Engineer: The target is the pre-mRNA-splicing factor ISY1 homolog from Bilateria, possibly just one domain of it, and the binder is an antibody Fv.

Target: MPHSQERRPFLASECNELPKAEKWRRQIISEISKKVAQIQNAGLGEFKIRDLNDEINKLLREKGHWEVRIKELGGPDYRVRI

Starting binder: VH: EVQLQESGPSLVKPSQTLSLTCSVTGDSISRQAWSWIRKFPGNKLEYMGYIDGLGHTYYHPSLKSRISITRDTSKNQHYLQLSSVTTEDTATYYCANLYLDYWGEGTLVTVSA VL: DIVLTQSPATLSVTPGDSVSLSCRASQSVDDDLHWYQQKSHESPRLLIKYASTRMSGIPSRFSGSGSGTDFTLSINSVETEDFGMYFCQQYEETNLTFGGGTKLEIK

Predicted structure:
């Protein structure tokens, strides 16, 4: 992913710029997509698949925190199903 | 549906402060982020800045010394002030949401002696 | 600032032609590149977000492609209602910027 070297804040509440909060949410989505693709590769052992699923679940929780922050800053409510 | 309407004077003298109002209907401005954009003669667009749902502001660096974006949530309005204007500030001014998918109709402001 | 350079500045075509409009960024904007149409006496209208996602209500003859620094808006079989200005806009950093525009006009 060609992108900035800037690191995502650990806490979404530290981000006060709505465009940056949107960028971080999209970065997490990209990270999730990469790990899902890794699980779909043939030849992974059960331990590695379990590790990837754990990482995906952690990223989903973090995405949720960013979605709350985005709404606080005046962005859309991504938690509302369309 | 969300609607935006710019209002303010169409003629401003050099060195004065340009002041515009964006009136928003169909949603509360306190829950969204709102932008100002201008279009110069010759079809050049410039993003001027925004105010977010918590009242934080961003201003384009070239305007930072002269621009102020504020809001009055009780009137559901947000405002642009641009100080020390010159003829180079002649443009059509638009308000929009931060994501630029809802735009006002625009208002032409001419800066002339 | 990230500079967005659009080319050509003017594109003269006959209805029915297919065209491509270029937008080049001075540094990578990943997929945070968006396309707007502005017809005479109208406000800009968002056509494509995130390089390739067509907005609801935008005809399928409009499509976007690219990532990083090179982006293209394609119009397959231009219709008379399509003439006007087209702008790209980047959202990657807090300094939001627009390209200089391409005028699509009837030959």
């Amino acid at each position: 992913m060609p992108h900035s070297q800037e690191r995502r804040p650990f806490l979404a509440s530290e981000c006060n710029e709505l465009p940056k909060a949107e960028k971080w949410r999209r970065q997490i989505i990209s990270e999730i997509s990469k790990k899902v693709a890794q699980i779909q590769n043939a030849g992974l052992g059960e331990f590695k698949i379990r590790d990837l699923n754990d990482e995906i679940n952690k990223l989903l929780r973090e995405k949720g925190h960013w979605e709350v922050r985005i709404k606080e800053l005046g962005g859309p409510d991504y938690r509302v199903r369309i | 549906e969300v609607q935006l309407q710019e209002s303010g004077p169409s003629l401003v003298k050099p060195s004065q402060t340009l002041s515009l109002t964006c009136s928003v209907t169909g949603d509360s401005i306190s829950r969204q982020a709102w932008s100002w954009i201008r279009k110069f003669p010759g079809n050049k667009l410039e993003y001027m800045g925004y105010i977010d749902g918590l009242g934080h502001t961003y201003y384009h660096p070239s305007l930072k010394s002269r621009i102020s974006i504020t809001r009055d949530t009780s009137k559901n309005q947000h405002y642009l002030q641009l100080s020390s204007v010159t003829t180079e500030d002649t443009a059509t001014y638009y308000c929009a949401n931060l994501y630029l998918d809802y735009w006002g109709e625009g208002t032409l402001v001419t800066v002339s002696a | 600032d990230i500079v967005l350079t659009q080319s050509p500045a003017t594109l003269s075509v006959t209805p029915g032609d297919s065209v491509s409009l270029s937008c080049r960024a001075s540094q990578s904007v990943d997929d945070d590149l968006h396309w707007y149409q502005q017809k005479s006496h109208e406000s800009p209208r968002l056509l494509i977000k995130y390089a390739s996602t067509r907005m609801s209500g935008i005809p399928s003859r409009f499509s976007g492609s690219g990532s990083g620094t090179d982006f293209t808006l394609s119009i397959n079989s231009v219709e008379t209602e399509d003439f006007g200005m087209y702008f790209c806009q980047q959202y990657e950093e807090t300094n939001l910027t627009f390209g200089g525009g391409t005028k699509l006009e009837i030959k």

Where is the site?

Analyst: It spans two neighboring stretches of helix and loop on the target, Asn16 to Arg26 and Arg69 to Pro76, plus the N-terminus. The antibody's heavy and light chain residues carry H: and L:, numbered sequentially along each chain, while target residues have no prefix. All the structures are computer models, and every binding outcome is a prediction drawn from them, not a measurement.

Engineer: What happens with glutamine in place of H:Gly53 and isoleucine in place of H:His56?

Analyst: This mutant is expected to be a much weaker binder than the starting design, which remains the running best. In CDR-H2, H:Gly53 makes a backbone hydrogen bond with Leu73, and H:His56 rests against Asn16. The mutant cannot be placed reliably on the target. Glutamine may crowd that close backbone approach, but either mutation could be responsible.

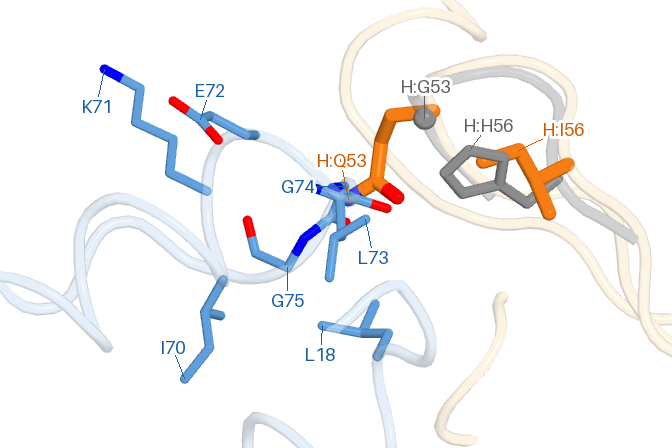
Glutamine at H:53 and isoleucine at H:56, overlaid on the earlier pose near Leu73 and Gly74, with old side chains gray, new ones orange and target residues blue. Dashes in these pictures mark polar contacts in a single prediction; the text follows the consensus of the predictions, so the two can differ.

Engineer: What about arginine in place of H:His56 and serine in place of L:Thr94?

Analyst: Predicted binding is about the same, so neither is kept. Arginine adds a hydrogen bond to Asn16 but sits near the like charge of Arg69. In CDR-L3, serine trades packing on Glu17 and Lys20 for a hydrogen bond to Glu17. H:Tyr58 gains contacts while H:Asp52 and H:Leu54 lose some, so the effects may cancel.

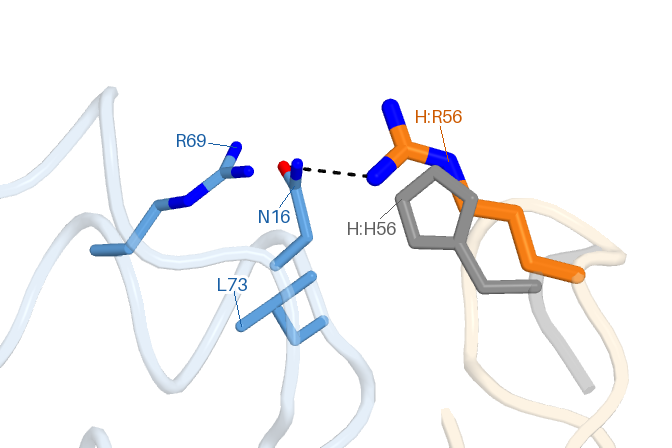
Arginine at H:56 with Asn16, Arg69 and Leu73.

Engineer: And glycine in place of H:His56, with glutamate in place of L:Tyr50?

Analyst: A much weaker binder is expected, and the pair is dropped. Glycine removes the side chain that meets Asn16, and glutamate removes the CDR-L2 ring lying against Arg26. Glutamate could in principle pair with arginine, but no dependable pose emerges.

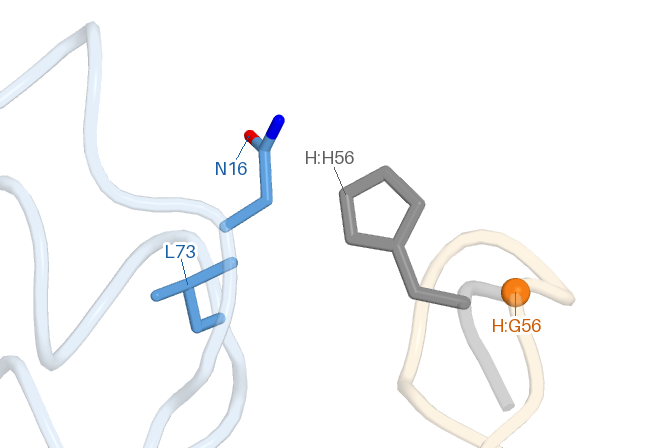
Glycine at H:56, overlaid on the earlier pose near Asn16 and Leu73.

Engineer: How do lysine in place of H:Arg31 and phenylalanine in place of H:Leu98 fare?

Analyst: The mutant is expected to be a stronger binder and becomes the running best. Position H:31 in CDR-H1 only grazes the target with either residue. In CDR-H3, phenylalanine sits against Leu18 and Pro19 as leucine does, while H:Tyr99 loses touch with Leu18. The larger ring may cover this nonpolar patch better, though the two mutations cannot be separated.

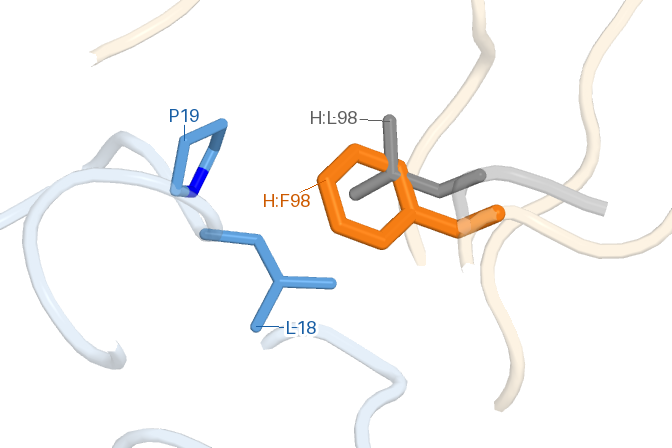
Phenylalanine at H:98 with Leu18 and Pro19.

Engineer: What follows from leucine in place of H:Gly53 and glutamine in place of H:His56?

Analyst: It is expected to bind far more weakly and is set aside. With no credible pose, the backbone bond to Leu73 and the faint touch on Asn16 cannot be traced. Bulk at H:53 is again a suspect, but again H:56 changes too.

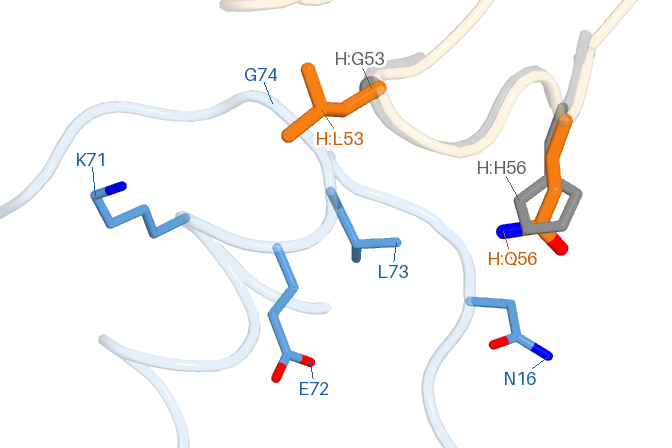
Leucine at H:53 and glutamine at H:56 with Asn16, Leu73 and Gly74.

Engineer: Take valine in place of H:Tyr99 and lysine in place of L:Glu93.

Analyst: That gives an expected weaker binder, so the running best stands. Tyrosine hydrogen-bonds to Glu22 and lies across Glu22, Gly75 and Pro76, whereas the short valine reaches only Pro76. Lysine ends a like-charge approach to Glu6 but loses the packing on Lys20. The lost tyrosine contacts seem the likelier cost.

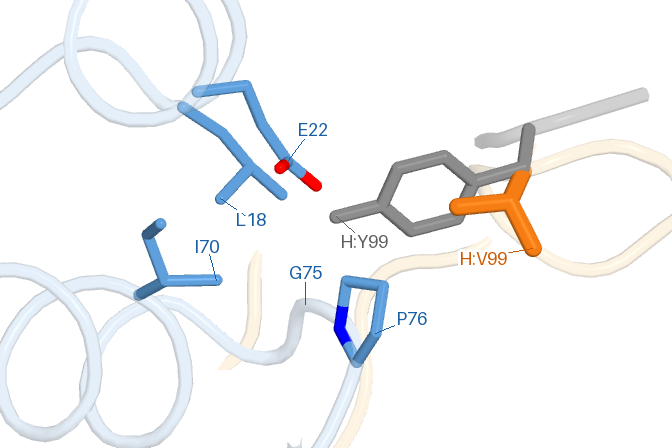
Valine at H:99 with Glu22, Gly75 and Pro76.

Engineer: What if asparagine goes in place of both L:Glu93 and L:Thr94?

Analyst: No real change in binding is expected, and neither carries forward. L:Asn93 exchanges Lys20 packing and the nearness to Glu6 for a hydrogen bond to Lys23. L:Asn94 keeps threonine's packing on Glu17 and Pro19 and adds a hydrogen bond to Glu17. Such exposed bonds may gain little over bonds to water.

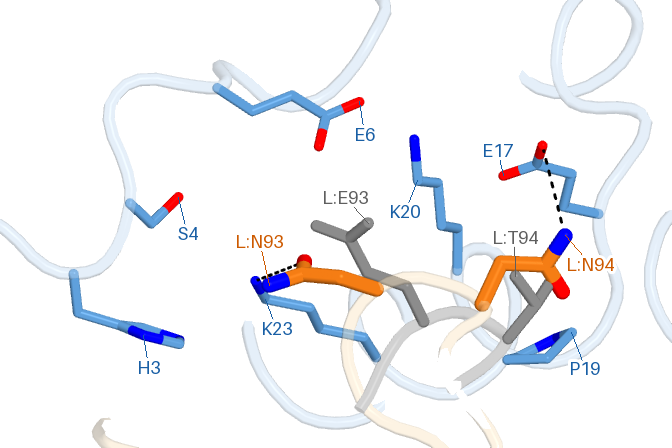
Asparagines at L:93 and L:94 with Glu6, Glu17, Pro19 and Lys23.

Engineer: And glycine in place of H:Asp52, with asparagine in place of L:Tyr50?

Analyst: This one is expected to be a far weaker binder and is discarded. H:Asp52 lies against Leu73 and L:Tyr50 against Arg26. Shrinking both may remove support from both stretches of the site, and the model finds no settled placement.

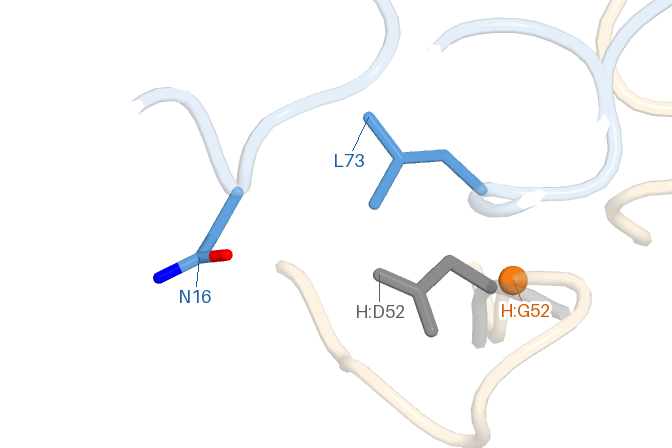
Glycine at H:52 with Asn16 and Leu73.

Engineer: What comes of lysine in place of H:Gln32 and serine in place of L:Tyr91?

Analyst: Stronger binding is expected, making this the new running best. Before and after, H:32 just brushes Gly74 and L:91 just brushes Pro19, which explains little. Elsewhere, L:Glu92 gains packing on Lys23 and L:Thr94 a hydrogen bond to Glu17, so the benefit may come indirectly from CDR-L3 settling.

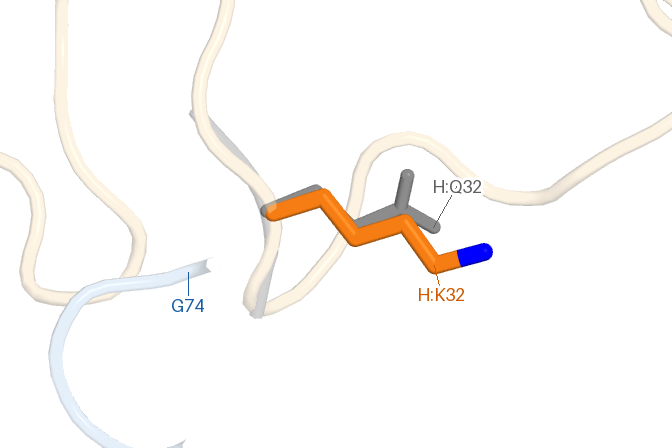
Lysine at H:32 with Gly74.

Engineer: Suppose glutamine returns in place of H:Lys32, with aspartate in place of L:Thr94.

Analyst: The expectation is a much weaker binder, and the running best is unchanged. The antibody takes a different pose, with H:Gln32 grazing Ser33 instead of Gly74. Aspartate leaves Glu17 and Pro19 for salt bridges with Arg25 and Arg26 and contacts with Tyr78. Its negative charge plausibly suits Glu17 poorly, and new salt bridges in another pose need not compensate.

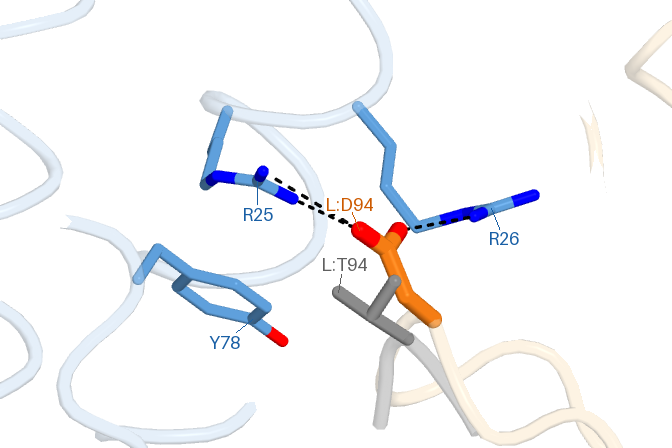
Aspartate at L:94 with Arg25, Arg26 and Tyr78, the old binder overlaid on the new pose.

Engineer: How about tryptophan in place of H:Phe98 and arginine in place of H:Tyr99?

Analyst: Expected binding is far weaker, so both are left behind. Tryptophan keeps Leu18 and Pro19 and adds Pro76. Arginine forms a salt bridge with Glu22, hydrogen-bonds to Tyr78 and keeps Pro76, but loses tyrosine's packing on Glu22 and Gly75. The contacts alone don't account for so large a drop, though two large side chains may fit poorly here.

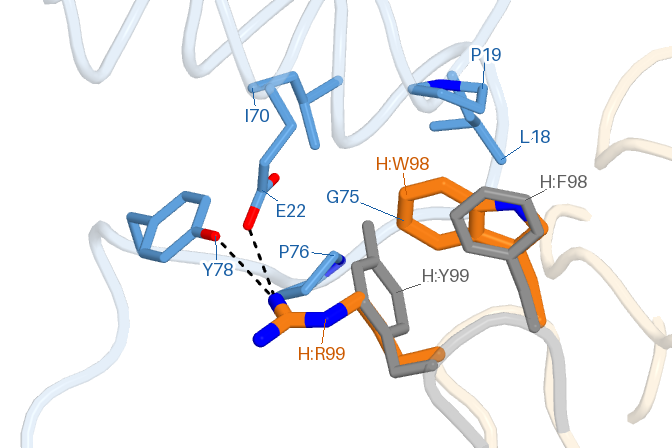
Tryptophan at H:98 and arginine at H:99 with Leu18, Pro19, Glu22, Pro76 and Tyr78.

Engineer: What about leucine in place of L:Tyr50 and serine in place of L:Thr94?

Analyst: The mutant is expected to bind about equally well and is not adopted. Leucine still lies against Arg26, suggesting that nonpolar bulk can serve without a ring. Serine keeps the Glu17 hydrogen bond but gives up packing on Glu17 and Pro19.

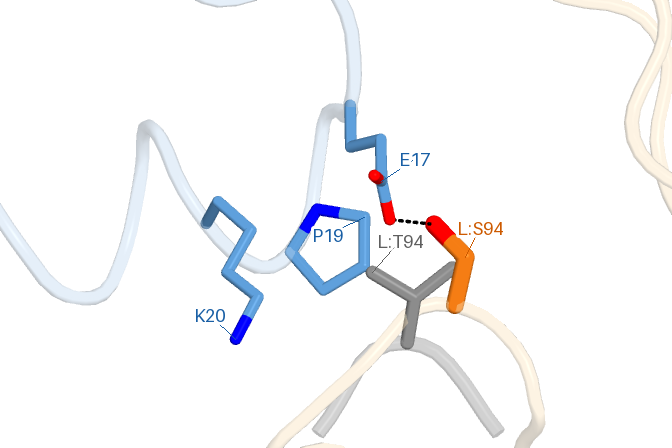
Serine at L:94 with Glu17, Pro19 and Lys20.

Engineer: And asparagine in place of H:Lys31, with glutamine in place of L:Thr94?

Analyst: These make for an expected weaker binder, and neither stays. H:31 skims Lys71 and Gly74 either way. Glutamine keeps the packing on Glu17 and Pro19 but loses the hydrogen bond to Glu17, perhaps because it is too long. Losing the charge at H:31 could also matter.

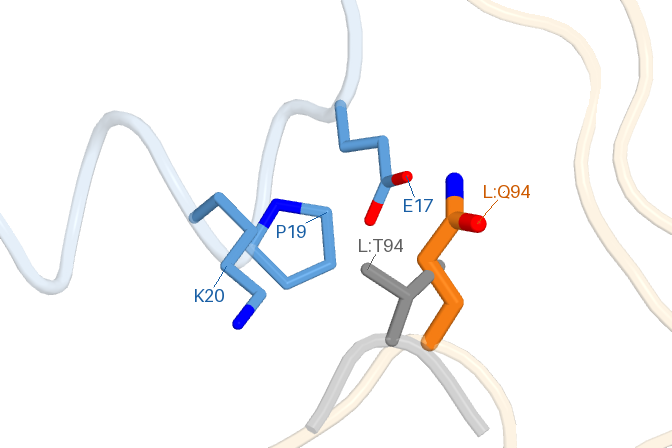
Glutamine at L:94 with Glu17, Pro19 and Lys20.

Engineer: What do phenylalanine in place of H:Tyr99 and asparagine in place of L:Asp32 do?

Analyst: A weaker binder is expected, so the running best holds. Without the hydroxyl, the ring still meets Glu22 and Pro76 but loses the Glu22 hydrogen bond and the Gly75 contact. In CDR-L1, neutral asparagine gives up aspartate's salt bridge with Arg26. Either loss could explain the result.

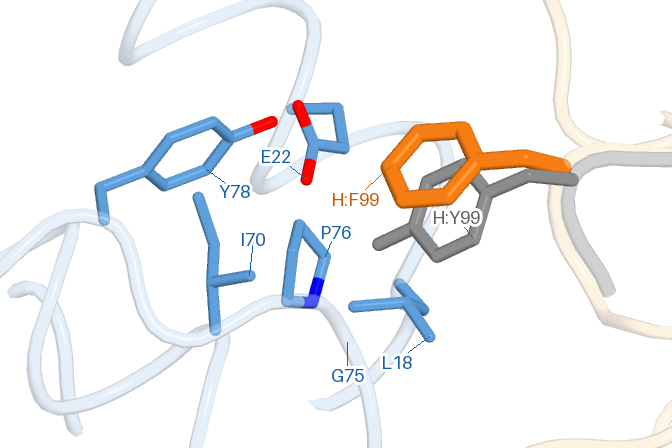
Phenylalanine at H:99 with Glu22, Gly75 and Pro76.

Engineer: Consider serine in place of L:Thr94 and tyrosine in place of L:Asn95.

Analyst: Binding is expected to stay level, and the pair is not retained. Serine again preserves the Glu17 hydrogen bond while shedding threonine's packing. Neither residue at L:95 makes lasting contact with the target.

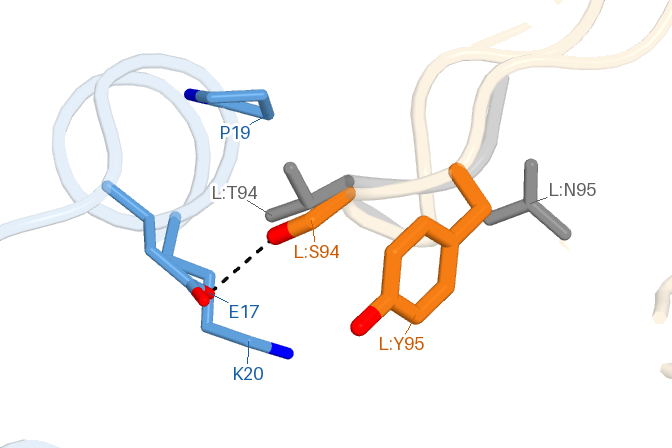
Serine at L:94 and tyrosine at L:95 with Glu17, Pro19 and Lys20.

Engineer: And asparagine in place of L:Glu93, with serine in place of L:Thr94?

Analyst: This mutant is expected to be a stronger binder and takes over as the running best. L:93 goes from brushing Pro19 to brushing Pro19 and Lys20. Serine keeps both bond and packing with Glu17 but leaves Pro19, and L:Glu92 gains a salt bridge with Lys20. Removing the neighboring acid may help L:Glu92 settle there, though each mutation also appears in pairs that change little.

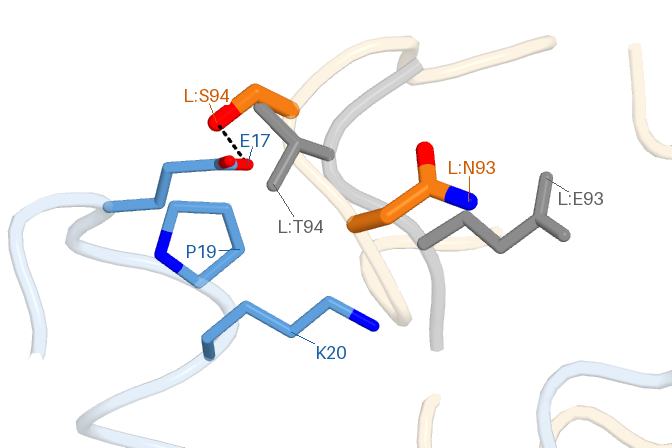
Asparagine at L:93 and serine at L:94 with Glu17, Pro19 and Lys20.

Engineer: What happens with alanine in place of H:Gly53 and isoleucine in place of L:Val29?

Analyst: It is expected to be neither a stronger nor a weaker binder, so it is passed over. Alanine keeps the backbone bond with Leu73 and adds packing against it, so a methyl group apparently fits. L:29 has no persistent target contact either way.

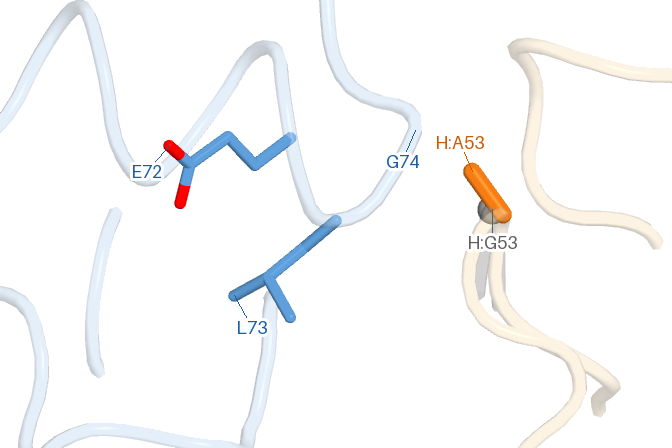
Alanine at H:53 with Glu72, Leu73 and Gly74.

Engineer: And alanine in place of H:Ser30, with methionine in place of L:Leu96?

Analyst: Expected binding hardly moves, and neither is kept. H:30 stays out of steady contact. Methionine reaches Pro19, which leucine does not, but the added touch brings no evident gain.

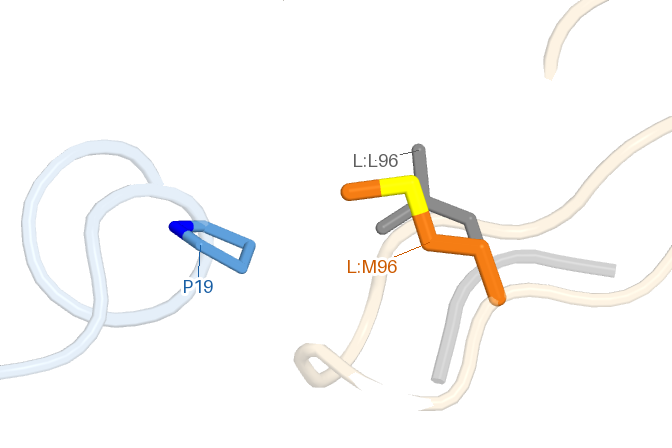
Methionine at L:96 with Pro19.

Engineer: Which design is best overall?

Analyst: The one carrying H:Lys31, H:Lys32, H:Phe98, L:Ser91, L:Asn93 and L:Ser94. It is expected to be a much stronger binder than the start, and its interface is modeled with confidence.

Final binder: VH: EVQLQESGPSLVKPSQTLSLTCSVTGDSISKKAWSWIRKFPGNKLEYMGYIDGLGHTYYHPSLKSRISITRDTSKNQHYLQLSSVTTEDTATYYCANFYLDYWGEGTLVTVSA VL: DIVLTQSPATLSVTPGDSVSLSCRASQSVDDDLHWYQQKSHESPRLLIKYASTRMSGIPSRFSGSGSGTDFTLSINSVETEDFGMYFCQQSENSNLTFGGGTKLEIK

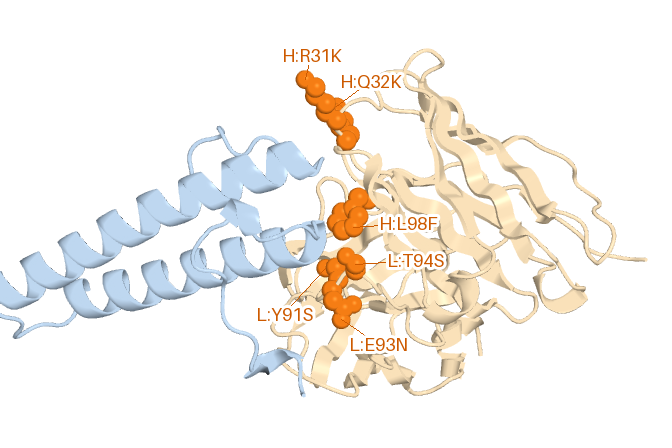
The whole final complex, with the target pale blue, the binder pale orange and side chains that differ from the start as orange spheres.

Engineer: So what does this target want from a binder?

Analyst: The predictions favor nonpolar cover for Leu18 and Pro19, supplied by H:Phe98 with H:Tyr50 on Pro19, and tyrosine at H:99 to bond with Glu22 and lie over Gly75 and Pro76. Backbone bonds from H:Ala33 and H:53 hold Gly74 and Leu73, with glycine or alanine suiting H:53.

They also favor acids facing the basic helix: L:Glu92 at Lys20 and Lys23, and L:Asp31 and L:Asp32 toward Arg26, with tyrosine or leucine at L:50 alongside. Glu17 suits a short, neutral hydrogen-bond donor at L:94, with H:Tyr58 packing nearby.

They argue against bulk at H:53, replacing H:Tyr99, glycine at H:52 or H:56, glutamate or asparagine at L:50, and aspartate or glutamine at L:94. Every mutation comes paired with another, so these preferences are inferences.